The target was the copper chaperone PCu(A)C from Snodgrassella, possibly a single domain of it.

Target sequence: MKKLLFTALLASYASLLMAKGIEANNAWVRFSVPGMSSSGVFMDLDNQSGRDDILLSASTPVAMSAEVHETVETDGVMKMRSLSKGLPLPAGKVTHLQPGKMHIMLMGLKKPLAKDTTIPVRLTFRHARPLVLNVPVAIGPASADISQTENSHHMHH

Starting binder, an 88-residue minibinder: EEEEEEEEEEFRKRLKILYKALQKYASGNRELLEKAEPAYMDFPPPPGGGPSEQFKRLMEAFMDVLKENEEIRRKVMKEFKEELKKRQ

Predicted starting complex, target first:
Amino acid sequence: MKKLLFTALLASYASLLMAKGIEANNAWVRFSVPGMSSSGVFMDLDNQSGRDDILLSASTPVAMSAEVHETVETDGVMKMRSLSKGLPLPAGKVTHLQPGKMHIMLMGLKKPLAKDTTIPVRLTFRHARPLVLNVPVAIGPASADISQTENSHHMHH
Amino acid sequence: EEEEEEEEEEFRKRLKILYKALQKYASGNRELLEKAEPAYMDFPPPPGGGPSEQFKRLMEAFMDVLKENEEIRRKVMKEFKEELKKRQ
């Protein structure tokens, strides 16, 4: 009887974990002006699925294409490179797509990304179900982790 | 909060003017334009800085891209300053 109860509890717990997927948090896309052909989408990808995954692709009707790019610093020079094999999303970890680090590059913008608008972005993974996001246009992140770090040092010592 | 929203609007206005000037004088230099868009698109936010400080750092990044062509840089800055005066 005791072993049957533990087995049932473990099966229920496993079902809850298998129901979880990948969450996209704090998503935003860089404001653009007429004549700009590209922009960047930023977000935090939280892999709660219990297994390693890969962000394979992104798409949006407002651009001709989208790719995951990484910004790499070599000898003080920032360079972008495409992650053509996708972006690894380790199980139980948050992957940060942040300015100066990594982003989804939108290429061939069909029109400027205007203030107070959102754009639809579809994310496709190797294992998890696709996500469709309504991504707000902004000039910067809505919440800056850098700002929190500086504010926590308000001379309490 | 109202002050930060006003600074965001100023950022957008200045970016429009700056990029329009860039396109006007750098349209024949695709390589230069292709360096300028990433400088904006992937621009990291300054620590604890608001929209006004963000624009100052963005301007520095654009000027760094333009240092390869002093004539274009000078024309872009002249146009930028002139257009700002018209909007006062």

All structures and binding effects described here were computed, not measured.

The first step was F11H+R12Q+Y40L, and carrying these swaps the binder was predicted to be much weaker than the starting design, the initial reference. No reliable bound arrangement emerged. In the binder's first helix, F11 had lain against target I139, and R12 against target F31 and K115. In its second helix, Y40 had packed on target R30, F31 and M36 and hydrogen-bonded to the F31 backbone. Leucine cannot supply that side-chain bond, although any of the swaps could have contributed.

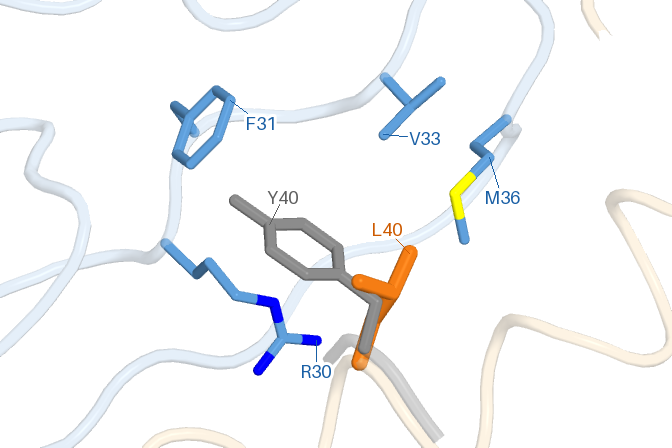
Y40L beside target R30, F31, V33 and M36, with the old side chain gray, the new one orange and target residues blue. Only one of the repeated predictions is pictured each time, with dashes for its possible hydrogen bonds; the description keeps to bonds found in a majority of the models.

Next, E8Y+Y40M+D42V made the modelled binder stick much less tightly, again without a dependable placement. Binder E8 had touched target I139, while binder D42, at the end of the second helix, had hydrogen-bonded to target T71, H103 and the G100 backbone. Valine lacks the carboxylate for such bonds, and methionine lacks the ring and hydroxyl of Y40. Their separate effects were unresolved.

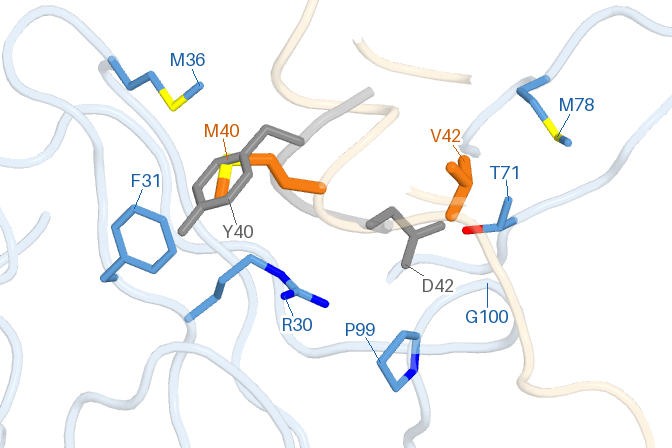
D42V and Y40M with target R30, F31, M36, T71, M78 and G100.

In the R12V+M41V+D42M variant, the predicted interaction was strengthened, and this design became the reference. Binder V12 still packed on target F31 and K115 but no longer set a positive charge beside that lysine, which gained a salt bridge with binder E8. Binder V41 kept its backbone bond to target R30 and its packing on S39, G40, H103 and M105, but lost M80. Binder M42 gave up the aspartate's side-chain bonds and packed on target T71, M78 and M80, retaining the backbone bond to G100. Relief of charge repulsion and a nonpolar match to the target's methionines were both plausible causes, though neither was isolated.

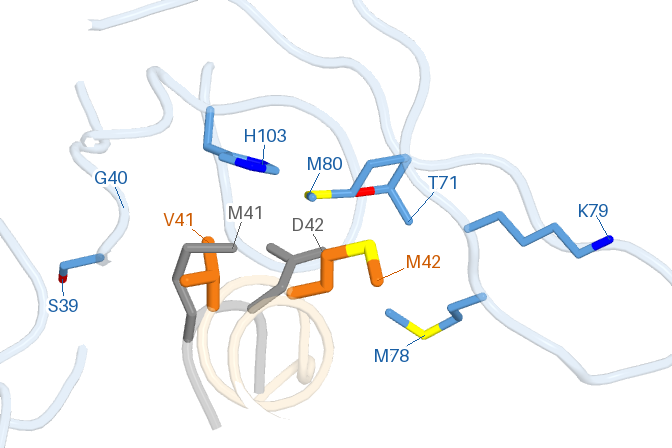
M41V and D42M among target S39, G40, T71, M78, M80 and H103.

With E8N+F11I+K16Y, the binder was probably far weaker than the new reference, and its position on the target became uncertain. All the swaps lay in the binder's first helix. Asparagine could not keep E8's salt bridge to target K115, isoleucine removed the ring that had rested on target F31 and I139, and tyrosine replaced a lysine lying against target V33. Lost charge pairing or poorer packing could each have mattered.

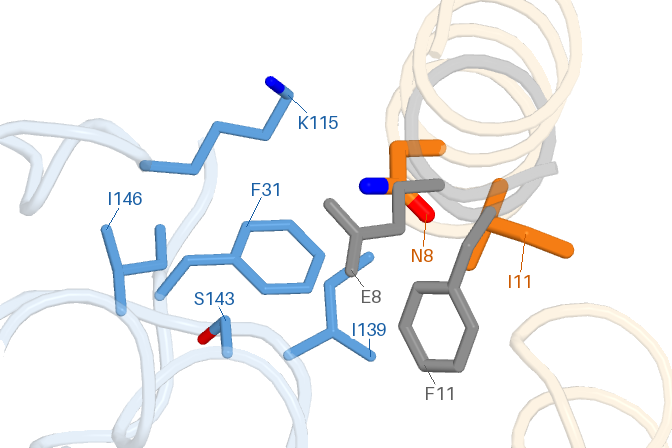
E8N and F11I near target F31, K115 and I139.

F43E+G49V+Q54F was expected to make the binder stick less tightly. In the binder's loop, E43 kept the backbone bond to target R30 but lost the phenylalanine's packing on it, and position 49 had no lasting contact before or after. In the third helix, F54 packed on target R30 and I139, where glutamine had only grazed I139 and its neighbours. Elsewhere, binder V41 lost target H103, and binder E5 lost a salt bridge to target K115. The added aromatic contact apparently did not offset the other changes.

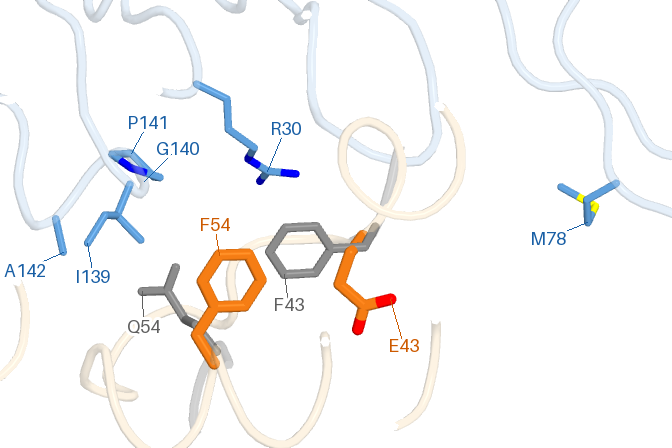
F43E and Q54F with target R30, M78 and I139.

In the E1Q+F11M+E37R variant, the computed interaction was greatly weakened. Binder E37, in the second helix, had packed on target M36 and hydrogen-bonded to both the side chains and backbones of target S37 and S38. Arginine made none of these bonds and lay against target S38 and M105 instead. Binder M11 kept target I139 but lost F31, and position 1 stayed off the interface. The missing serine bonds were a likely cause, though not the only candidate.

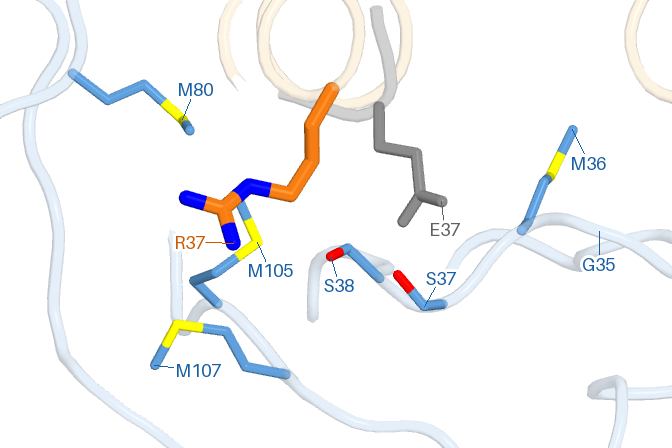
E37R near target M36, S37, S38 and M105.

Carrying E37L alone, the binder was predicted to be much weaker than the reference. Like arginine, leucine touched target S38 and M105 while losing M36 and the hydrogen bonds to both serines. The salt bridge from binder E5 to target K115 also disappeared. This single swap suggested that nonpolar packing could not replace a carboxylate accepting bonds from the target's hydroxyls and backbone amides.

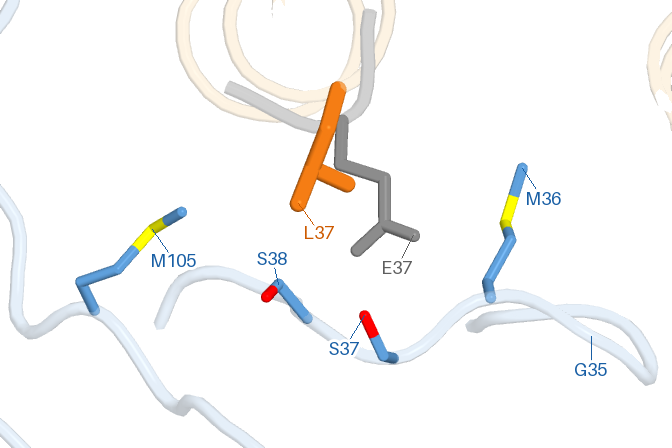
E37L beside target M36, S37, S38 and M105.

E1L+Y19V+Y40N left the modelled binder holding on far less tightly, with no trustworthy complex. Binder E1 had made no stable contact, but binder Y19, in the first helix, had covered target V33, G35 and M36. Because Y40 had also packed on target M36, the step removed rings from both helices at the same target loop. The much smaller valine and asparagine probably could not cover that surface.

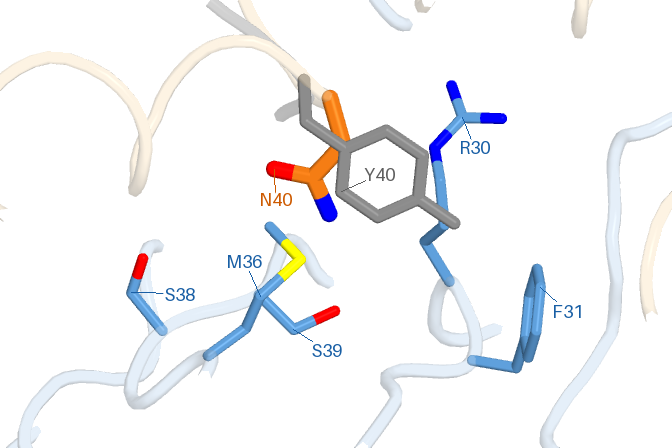
Y40N with target R30, F31, M36, S38 and S39.

In the V12F variant, the predicted interaction was weakened. Binder F12 still packed on target F31 but no longer on K115. Binder P51 regained a contact with target I139 seen in the starting design, and binder E5 was no longer close to the like-charged target D116, yet the net effect was unfavorable. A bulky ring may have fitted between target F31 and K115 less well than the compact valine.

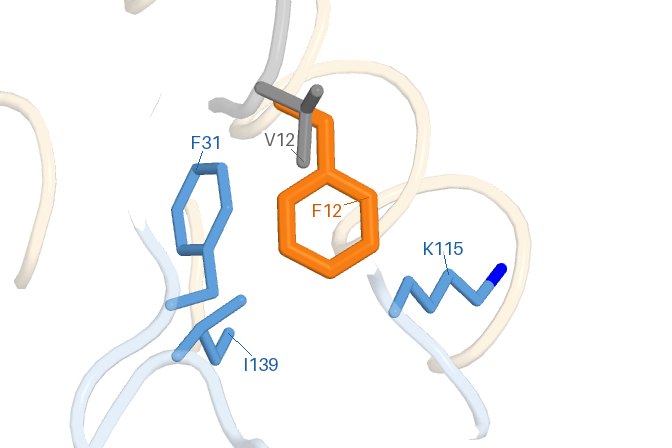
V12F near target F31, K115 and I139.

With Y19P, the binder was probably a far weaker one than the reference, and it could not be placed with confidence. The swap removed the ring that had lain over target V33, G35 and M36. Proline also lacks the amide hydrogen needed within a helix, so distortion of the binder's first helix may have added to the lost packing.

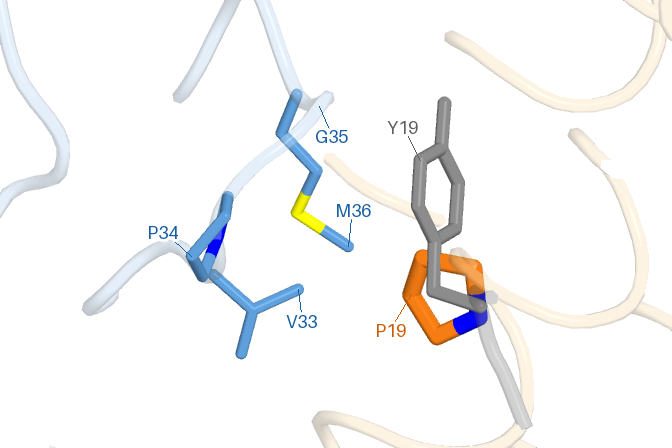
Y19P laid onto the earlier design's pose, with target V33, P34, G35 and M36.

E37D, in the computed comparison, made the binder stick much less tightly, and no well-defined binding mode remained. Aspartate keeps the charge of glutamate but is shorter by one methylene group. Together with the leucine result, this implied that the binder needed both a hydrogen-bond acceptor here and enough length to deliver it to target S37 and S38.

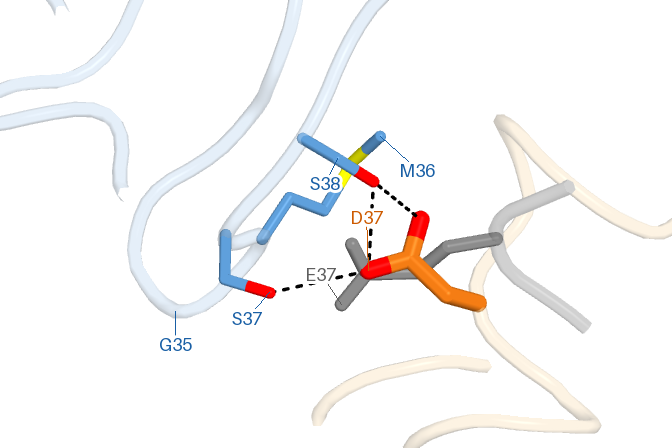
E37D with target G35, M36, S37 and S38.

In the F43Q variant, the predicted interaction was essentially preserved, and the reference was kept. Binder Q43 retained the backbone bond to target R30 but lost the packing on it, while binder Q54 gained a hydrogen bond to the backbone of target I139. The ring therefore seemed dispensable, or its loss was compensated. Lost packing at position 43 was thus unlikely to be the whole explanation for F43E+G49V+Q54F.

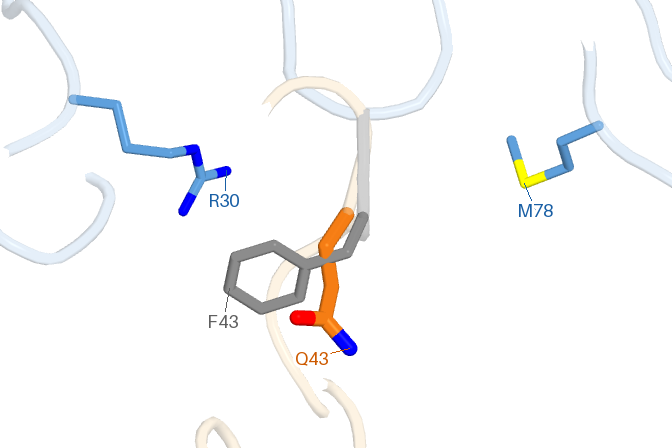
F43Q beside target R30 and M78.

Carrying E9Y+L15I+K16T, the binder was expected to be much weaker than the reference. Binder I15 kept leucine's contacts with target F31 and V33 but lost M36, and T16 only brushed target V33. Binder E9 had been at the edge of target K115, whereas Y9 made no lasting contact, and binder E5 and V12 also lost that lysine. Isoleucine and threonine branch close to the backbone and suit helices less well, which may have loosened the first helix's fit.

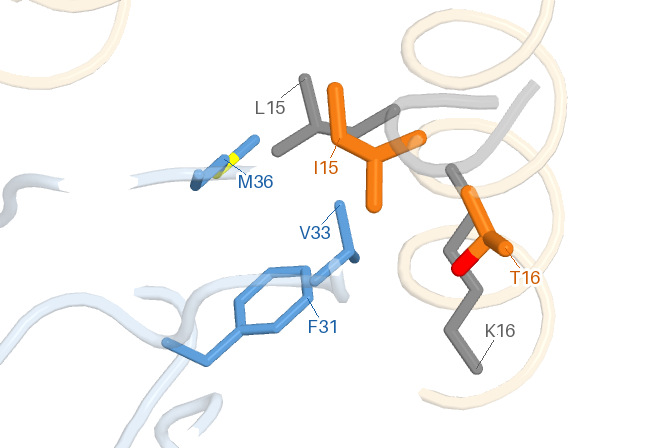
L15I and K16T against target F31, V33 and M36.

E1G+Q23D+E37K was predicted to make the binder stick far less tightly and gave no credible docked structure. Binder E1 had been clear of the target, and binder Q23, in the first helix, had rested on target G35. Lysine at position 37 replaced the acceptor for target S37 and S38 with a positively charged donor. Given the single swaps there, this could have sufficed, although Q23D may have contributed.

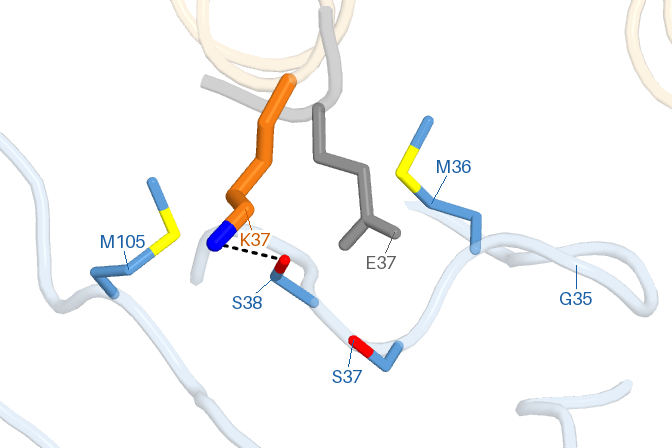
E37K near target M36, S37, S38 and M105.

In the P38D variant, the computed interaction was greatly strengthened, and this design became the reference. Binder D38, in the second helix, packed on target M80 just as proline had, and binder V41 regained contact with that methionine. No new hydrogen bond or salt bridge appeared, so the contacts hardly explained the size of the gain. Replacing proline may have let the helix settle better against the target.

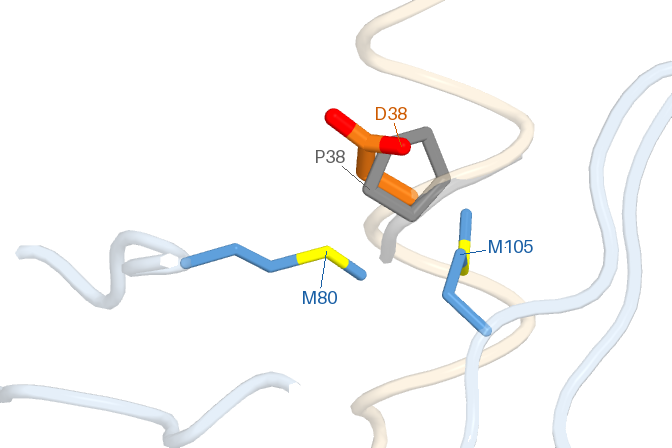
P38D with target M80 and M105.

With Y19F, the binder was probably weaker than this reference. Binder F19 still packed on target V33 and M36 but no longer reached G35, and binder V41 lost target G40. Only a hydroxyl had been removed, and no hydrogen bond had been seen for it. The tyrosine's extra reach along the target loop may therefore have been what counted.

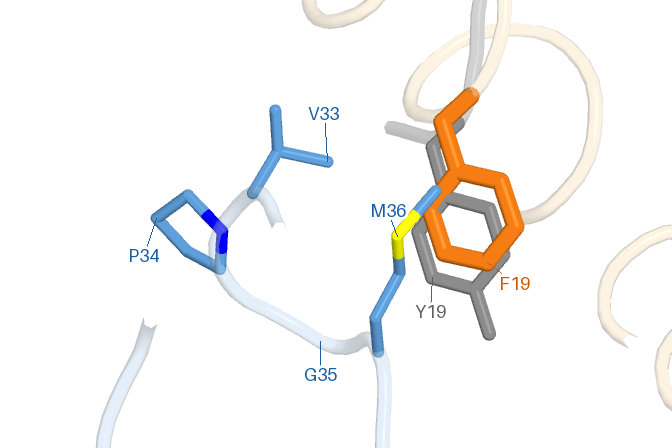
Y19F beside target V33, P34, G35 and M36.

E9I+L15R+Y40V made the modelled binder stick much less tightly, leaving its orientation unresolved. In the reference, binder E9 had formed a salt bridge with target K115, which isoleucine could not keep. Arginine brought a charge to where binder L15 had met the nonpolar target F31, V33 and M36, and valine removed the ring and hydroxyl of binder Y40. Each was a plausible liability, and the step did not separate them.

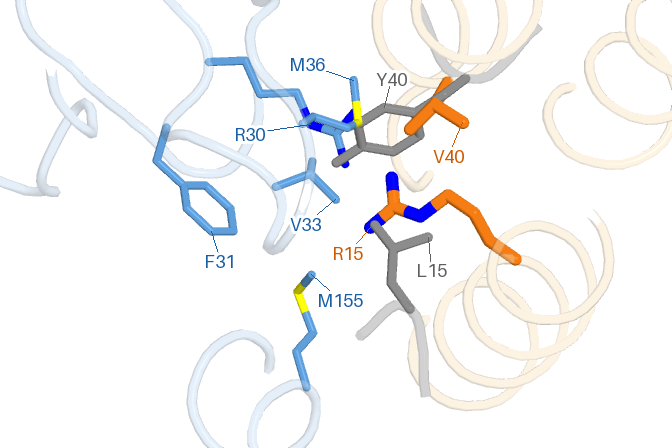
Y40V and L15R with target R30, F31, V33 and M36.

The best design overall carried R12V+P38D+M41V+D42M. It was predicted to bind far better than the starting design, with a confidently modelled interface.

Final binder: EEEEEEEEEEFVKRLKILYKALQKYASGNRELLEKAEDAYVMFPPPPGGGPSEQFKRLMEAFMDVLKENEEIRRKVMKEFKEELKKRQ

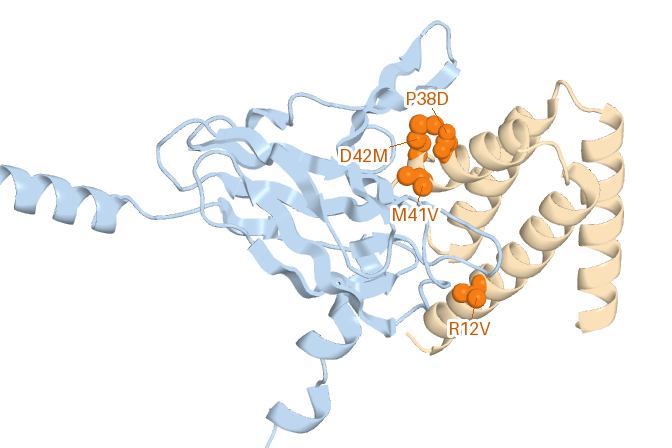
The whole final complex, with the target pale blue, the binder pale orange and side chains that differ from the start as orange spheres.

The predictions favored a binder that gripped the target stretch from R30 to G40 with two helices. Single swaps gave the clearest support to binder E37, whose carboxylate reached target S37 and S38, and binder Y19, which spanned target V33, G35 and M36. Even the close substitutes, aspartate and phenylalanine respectively, were disfavored. Binder F11, L15 and Y40 supplied nonpolar and aromatic packing around target F31, and Y40 added a hydrogen bond to its backbone. Every variant altering them fared much worse, but always with other swaps present.

Near target K115, the predictions favored a compact, uncharged residue at binder position 12, with glutamates nearby for salt bridges. At the target's methionine-rich patch of M78, M80 and M105, they favored aspartate over proline at binder position 38, and V41 and M42 as part of a combined step. The binder's backbone at positions 40, 41 and 43 bonded to target R30, and position 43 tolerated glutamine. The changes to avoid were a shorter, nonpolar or positive side chain at position 37, proline or loss of the hydroxyl at 19, a bulky ring at 12 and, less certainly, loss of the tyrosine at 40.